# Side-chain replacements in a minibinder against a bacterial VOC domain-containing protein

The binder covers a patch of a bacterial VOC domain-containing protein where a helix with small, mostly nonpolar side chains lies beside a strand with an accessible backbone edge. Every structure here is predicted, and every binding outcome is inferred from those structures rather than measured.

Target sequence: MEASLSFVHHLGVFASDFEASERFYTAALEPLGISAGYRADGVAEYWHPKRDTPSLSLERAEKVTAATRGMHIAFTAGSRDAVDAFHVAAVAAGGTSRHAPRSWSEYRAYCSFVSDPDGNNIEAVHKEIP

Starting binder, 67 residues: MPDNRTPRFIIPDNPQAKAEAEEMGAEVLEYWRERGHDYELVEHRFEPDPDDPDYVIALYQLRRRRH

Structure prediction before any mutation:
Amino acid sequence: MEASLSFVHHLGVFASDFEASERFYTAALEPLGISAGYRADGVAEYWHPKRDTPSLSLERAEKVTAATRGMHIAFTAGSRDAVDAFHVAAVAAGGTSRHAPRSWSEYRAYCSFVSDPDGNNIEAVHKEIP
Amino acid sequence: MPDNRTPRFIIPDNPQAKAEAEEMGAEVLEYWRERGHDYELVEHRFEPDPDDPDYVIALYQLRRRRH
């Protein structure tokens, strides 16, 4: 069985309010099949529990100015329903909706965008290849 | 669970987008109800988007309902 190779091994995000960001990412990533596999004070790490995928590390920034800002990350969604569920969960858990789920024909994808608590642009994307 | 929550939506400043934002706010209420938390809408307001004058931020202020 051949393992999938990703050119991204993991990502690190530093949060100004760790508890707020932890609530956001835990809720937003759940519909995408991504859950917290490790938790400690000021640290949480997320990955797909049944796949060898990149992980997302969420850490408390040492100071507000060291928090991650201006970042855009798109997470793969397995269906349109997962993108819809991502959007409502992310907003419910403290995110700000940037774009409700819709098709972007130029990318042949169904996408939604939500700002995390620090204003980073978090996307769920479902590629629709005819 | 927090007693108060404020879902936020950046939307175009027009009546159709505002109506769609109301539907999305209702979805947030349902999201929490499915998880055992009954919120009620206290206030729905719009604030200018500081980054784009053609947009507003819809704020859907929710408070945990007492039974």

On the binder's first strand, R8 and I10 form backbone hydrogen bonds with target S97 and rest against target T96, while F9 meets target H87, V91 and S97. From the binder's helix, M24 reaches target H87 and A100, and V28, Y31 and W32 surround target A92, with Y31 also touching target A89. Binder R5, in a loop, hydrogen-bonds to the backbone of target A92.

Each candidate makes one replacement in the current lead, which is initially the starting binder.

1. What does F9Y, on the binder's first strand, do? Predicted affinity decreases sharply. F9 nestles against target H87, V91 and S97, whereas the tyrosine version cannot be placed reliably. The added hydroxyl may lack room or a hydrogen-bond partner there.

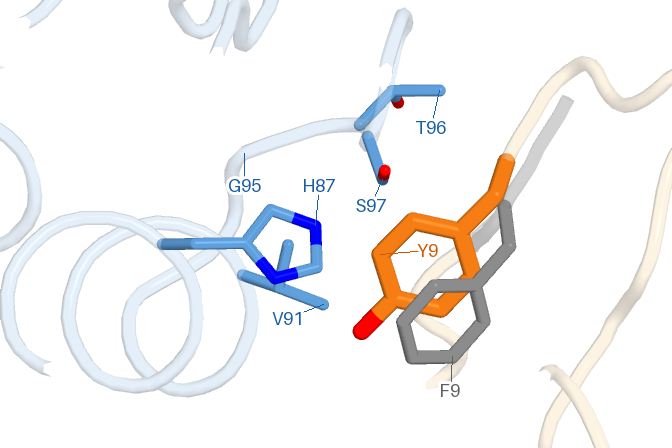
F9Y overlaid on the earlier pose, with the old side chain gray, the new one orange, and target H87, V91, G95, T96 and S97 blue. Each close-up shows one of several predicted models, with close polar atoms joined by dashes; the text counts only contacts that most of the models share.

2. How does R45T, on the binder's second strand, fare? It is expected to help, and this candidate becomes the current lead. Neither residue keeps a steady contact with the target, so contacts do not explain the gain. Threonine generally suits strands and may support the binder's fold.

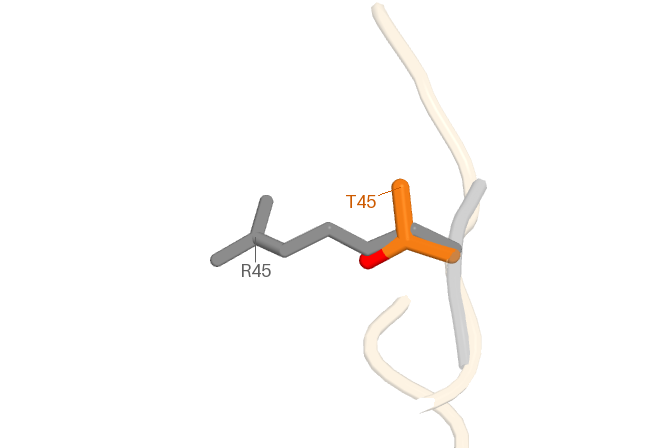
R45T, with no target residue near enough to draw.

3. Does W32L, in the binder's helix, change anything? Predicted affinity holds about level, so W32 stays. Leucine keeps the contact with target A92, while binder E27 and V28 settle against target V88 and V91, respectively. A smaller nonpolar side chain appears sufficient here.

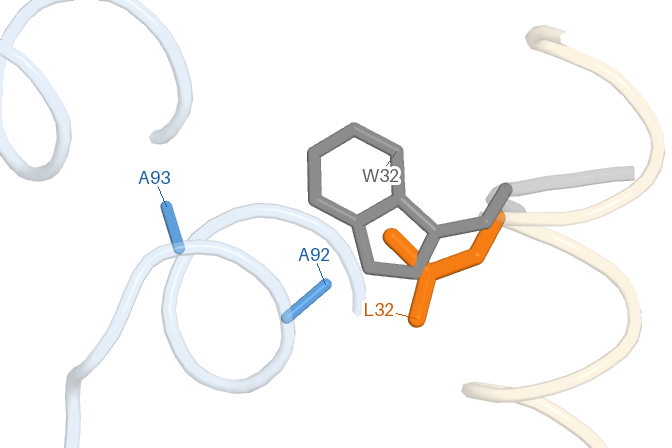
W32L beside target A92 and A93.

4. What follows from Y31Q, in the binder's helix? It is expected to hurt greatly. In the current lead, Y31 lies across target V88, A89 and A92; with glutamine, no dependable binding arrangement emerges. A flexible amide probably covers these nonpolar groups less well than a ring.

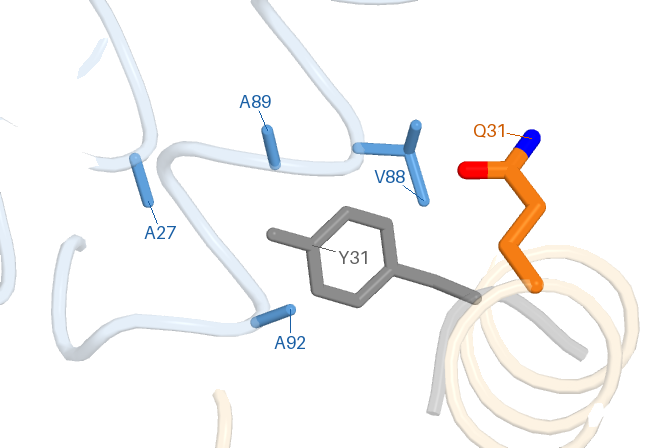
Y31Q overlaid on the earlier pose, with target A27, V88, A89 and A92.

5. What is the effect of V28W, in the same helix? Predicted affinity decreases steeply. V28 sits against target A92, but with tryptophan the binder's position becomes uncertain. The much larger side chain may not fit between the two helices.

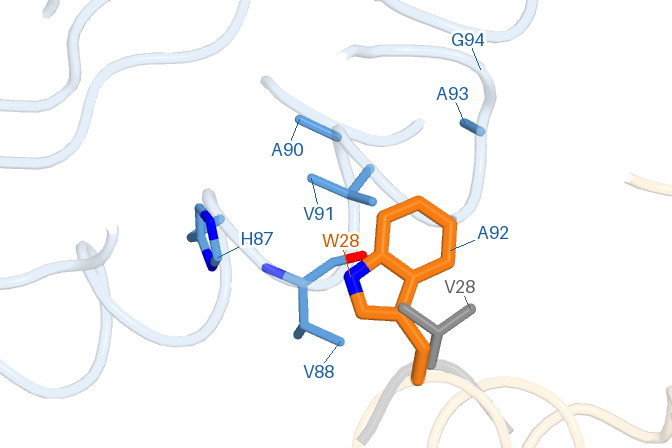
V28W overlaid on the earlier pose, near target residues including H87, V88, V91 and A92.

6. How does R5L, in the binder's opening loop, compare? Predicted affinity is essentially unchanged, and R5 stays. Leucine loses the hydrogen bond to the backbone of target A92 and only grazes that residue. Binder W32 now bonds to that backbone, and binder M1 and P2 reach target R23, which may compensate.

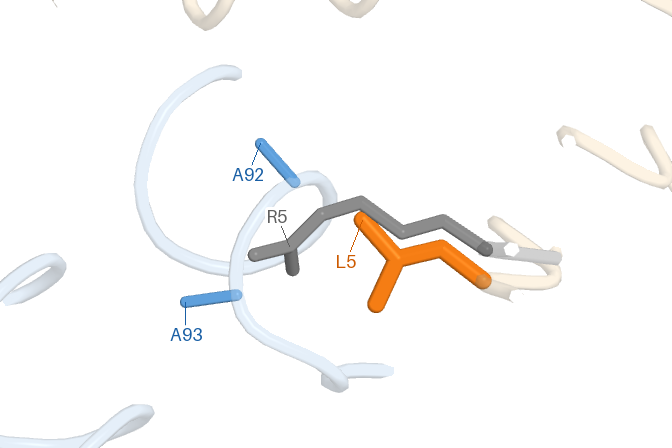
R5L beside target A92 and A93.

7. What happens with V28N, in the binder's helix? A large decrease in predicted affinity follows. Valine's contact with target A92 gives way to an unreliable placement of the binder. Asparagine is similar in size, suggesting that its polarity or shape is the difficulty.

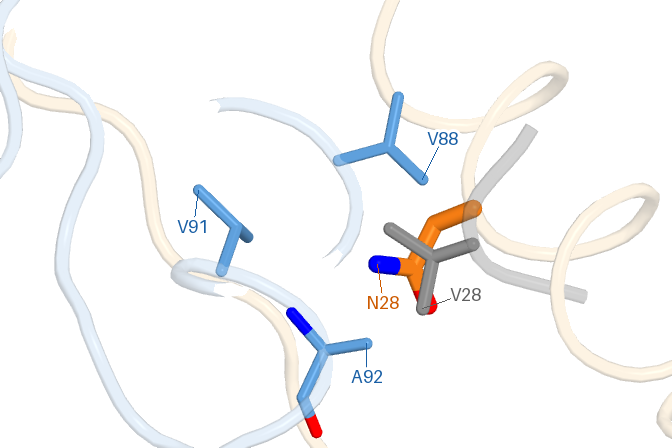
V28N with target V88, V91 and A92.

8. What does Y31V do in the binder's helix? This replacement is expected to hurt badly, and the complex is no longer modelled with confidence. Valine is nonpolar but probably too short to span target V88, A89 and A92 as tyrosine does.

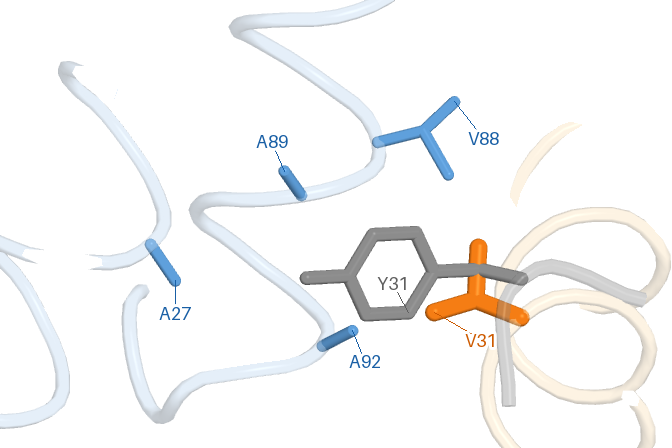
Y31V with target A27, V88, A89 and A92.

9. How does R8Y, on the binder's first strand, turn out? Predicted affinity decreases greatly. R8 lies along target T96 and pairs with the backbone of target S97, while the tyrosine candidate has no trustworthy placement. Tyrosine offers the same backbone groups, so the side chain seems to matter too.

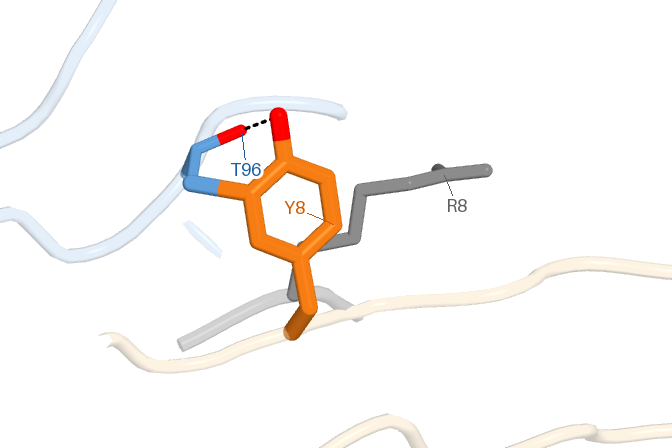
R8Y next to target T96.

10. What about R8H, at the same position? It is expected to hurt severely. The contacts with target T96 and S97 can no longer be assigned with confidence. Since both rings fare poorly, arginine's flexibility, length or charge may be needed, though these candidates cannot distinguish among them.

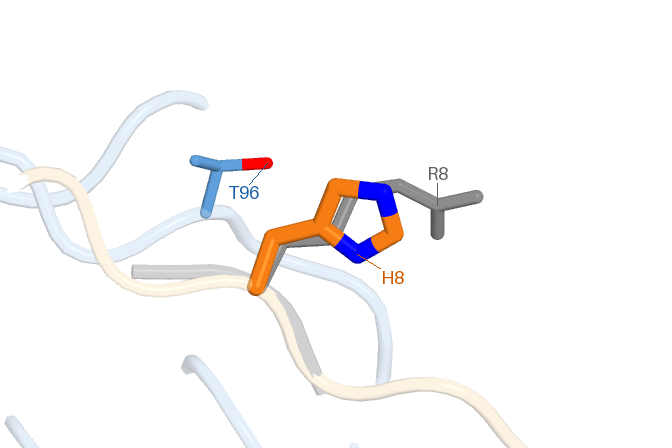
R8H next to target T96.

11. What comes of Y31H, in the binder's helix? Predicted affinity decreases. Histidine still meets target V88, A89 and A92, so the contacts alone do not explain the loss. Its smaller ring may cover them less fully than tyrosine, yet better than glutamine or valine would.

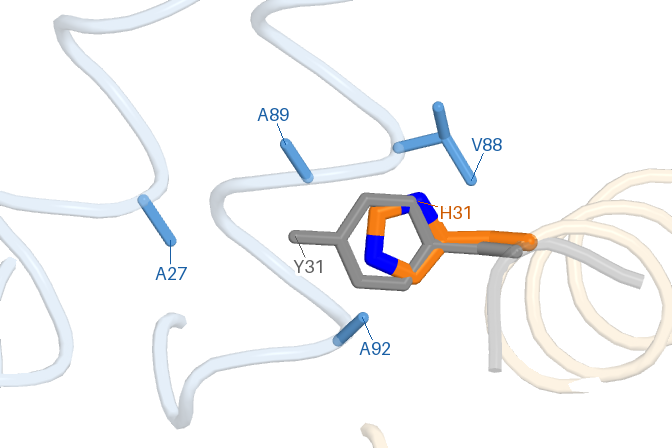
Y31H with target A27, V88, A89 and A92.

12. Does E27D, in the binder's helix, matter? It is expected to make little difference, and E27 stays. Both side chains only brush target V88, so shortening the acid probably gives up little.

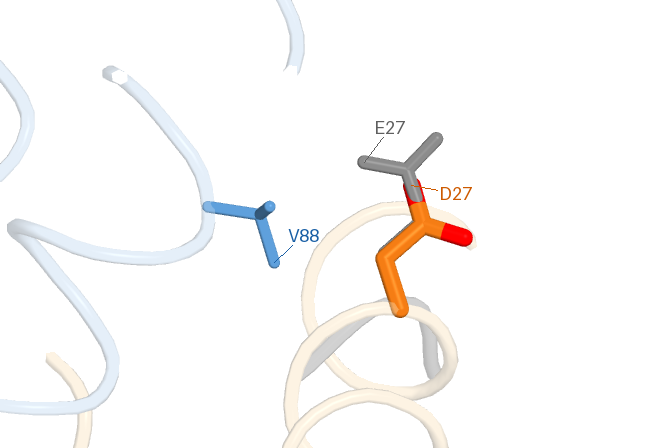
E27D near target V88.

13. How does Y31F, in the binder's helix, fare? Predicted affinity decreases sharply. Phenylalanine keeps target A89 and A92 but loses target V88. Only the hydroxyl is removed, and histidine's milder loss also suggests that a ring with a polar group suits this site. No hydrogen bond from Y31 to the target is identified, so the hydroxyl's role remains unclear.

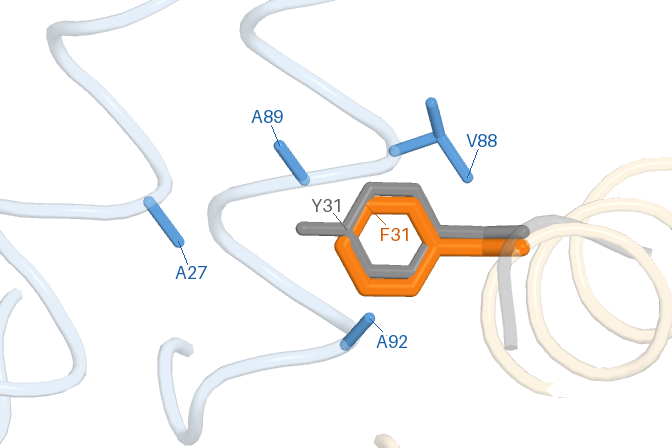
Y31F with target A27, V88, A89 and A92.

14. What does E27N do in the binder's helix? Predicted affinity stays about the same, and the current lead stands. Asparagine, like glutamate, makes only glancing contact with target V88. The negative charge appears dispensable at this edge of the interface.

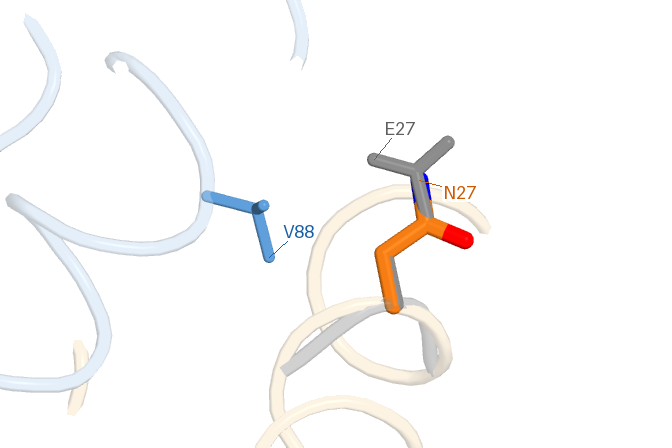
E27N near target V88.

15. What is the effect of E22D, in the binder's helix? Predicted affinity increases greatly, and E22D joins R45T in the current lead. Neither acid has a consistent target contact, leaving the gain unexplained by contacts. An indirect effect on the helix's shape or position is possible.

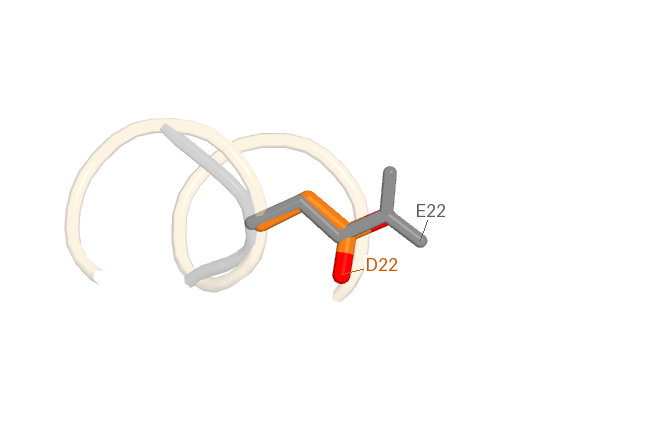
E22D, with no target residue near enough to draw.

16. How does P7L, in the loop before the binder's first strand, compare? It is expected to hurt. Leucine turns proline's faint touch on target V91 into a fuller contact, and binder M24 and V28 gain target H87 and V91, respectively. However, binder F9 loses target H87. That loss, or the loss of proline's rigidity, may outweigh the additions.

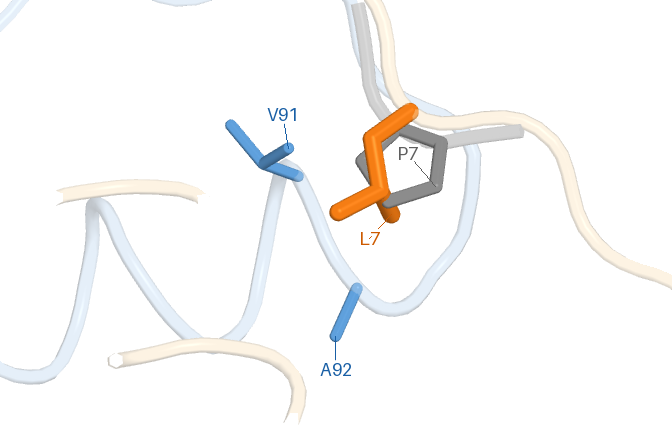
P7L beside target V91 and A92.

17. What happens with V28L, in the binder's helix? Predicted affinity decreases steeply. Valine fits against target A92, whereas leucine leaves the binding arrangement in doubt. Together with tryptophan and asparagine, this suggests that the site needs a side chain both compact and nonpolar.

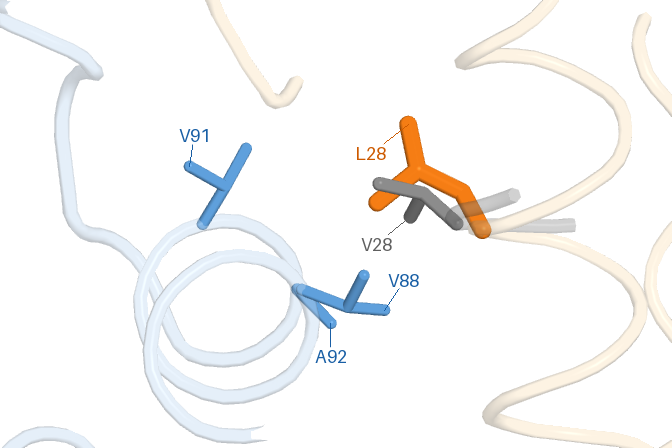
V28L with target V88, V91 and A92.

The best design overall is E22D/R45T, whose predicted affinity is far above that of the start and whose interface is modelled with confidence.

Final sequence: MPDNRTPRFIIPDNPQAKAEADEMGAEVLEYWRERGHDYELVEHTFEPDPDDPDYVIALYQLRRRRH

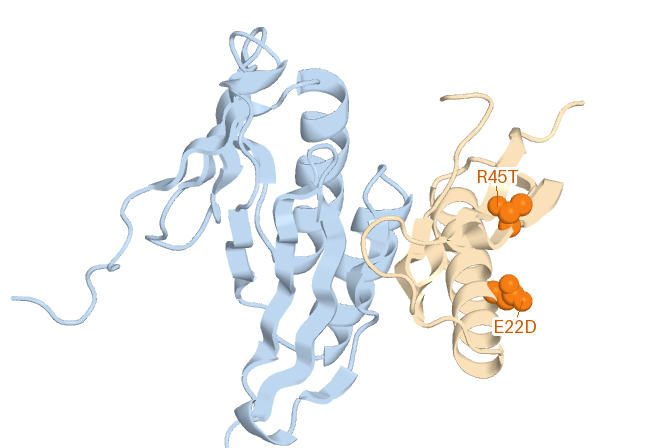
The final complex, with the target pale blue, the binder pale orange, and the E22D/R45T side chains as orange spheres.

The predictions favor a binder that pairs a strand with the target's strand and sets a helix against the target's helix. Binder positions 8 and 10 supply backbone hydrogen bonds to target S97 and contact target T96, with arginine preferred over tyrosine or histidine at 8. Position 9 favors phenylalanine over tyrosine against target H87 and V91. Around target A92, binder position 28 favors compact, nonpolar valine, and position 31 favors tyrosine with both its ring and its hydroxyl. Binder I10 and M24, the latter against target A100, provide nonpolar contacts, but alternatives are untested.

There is more freedom at binder positions 5 and 32, which each accept leucine, and at 27, which accepts aspartate or asparagine. Away from the contacts, the predictions favor binder D22 and T45. They advise against a larger or polar residue at 28, trimming the tyrosine at 31, and trading proline for leucine at 7, even though that adds contacts.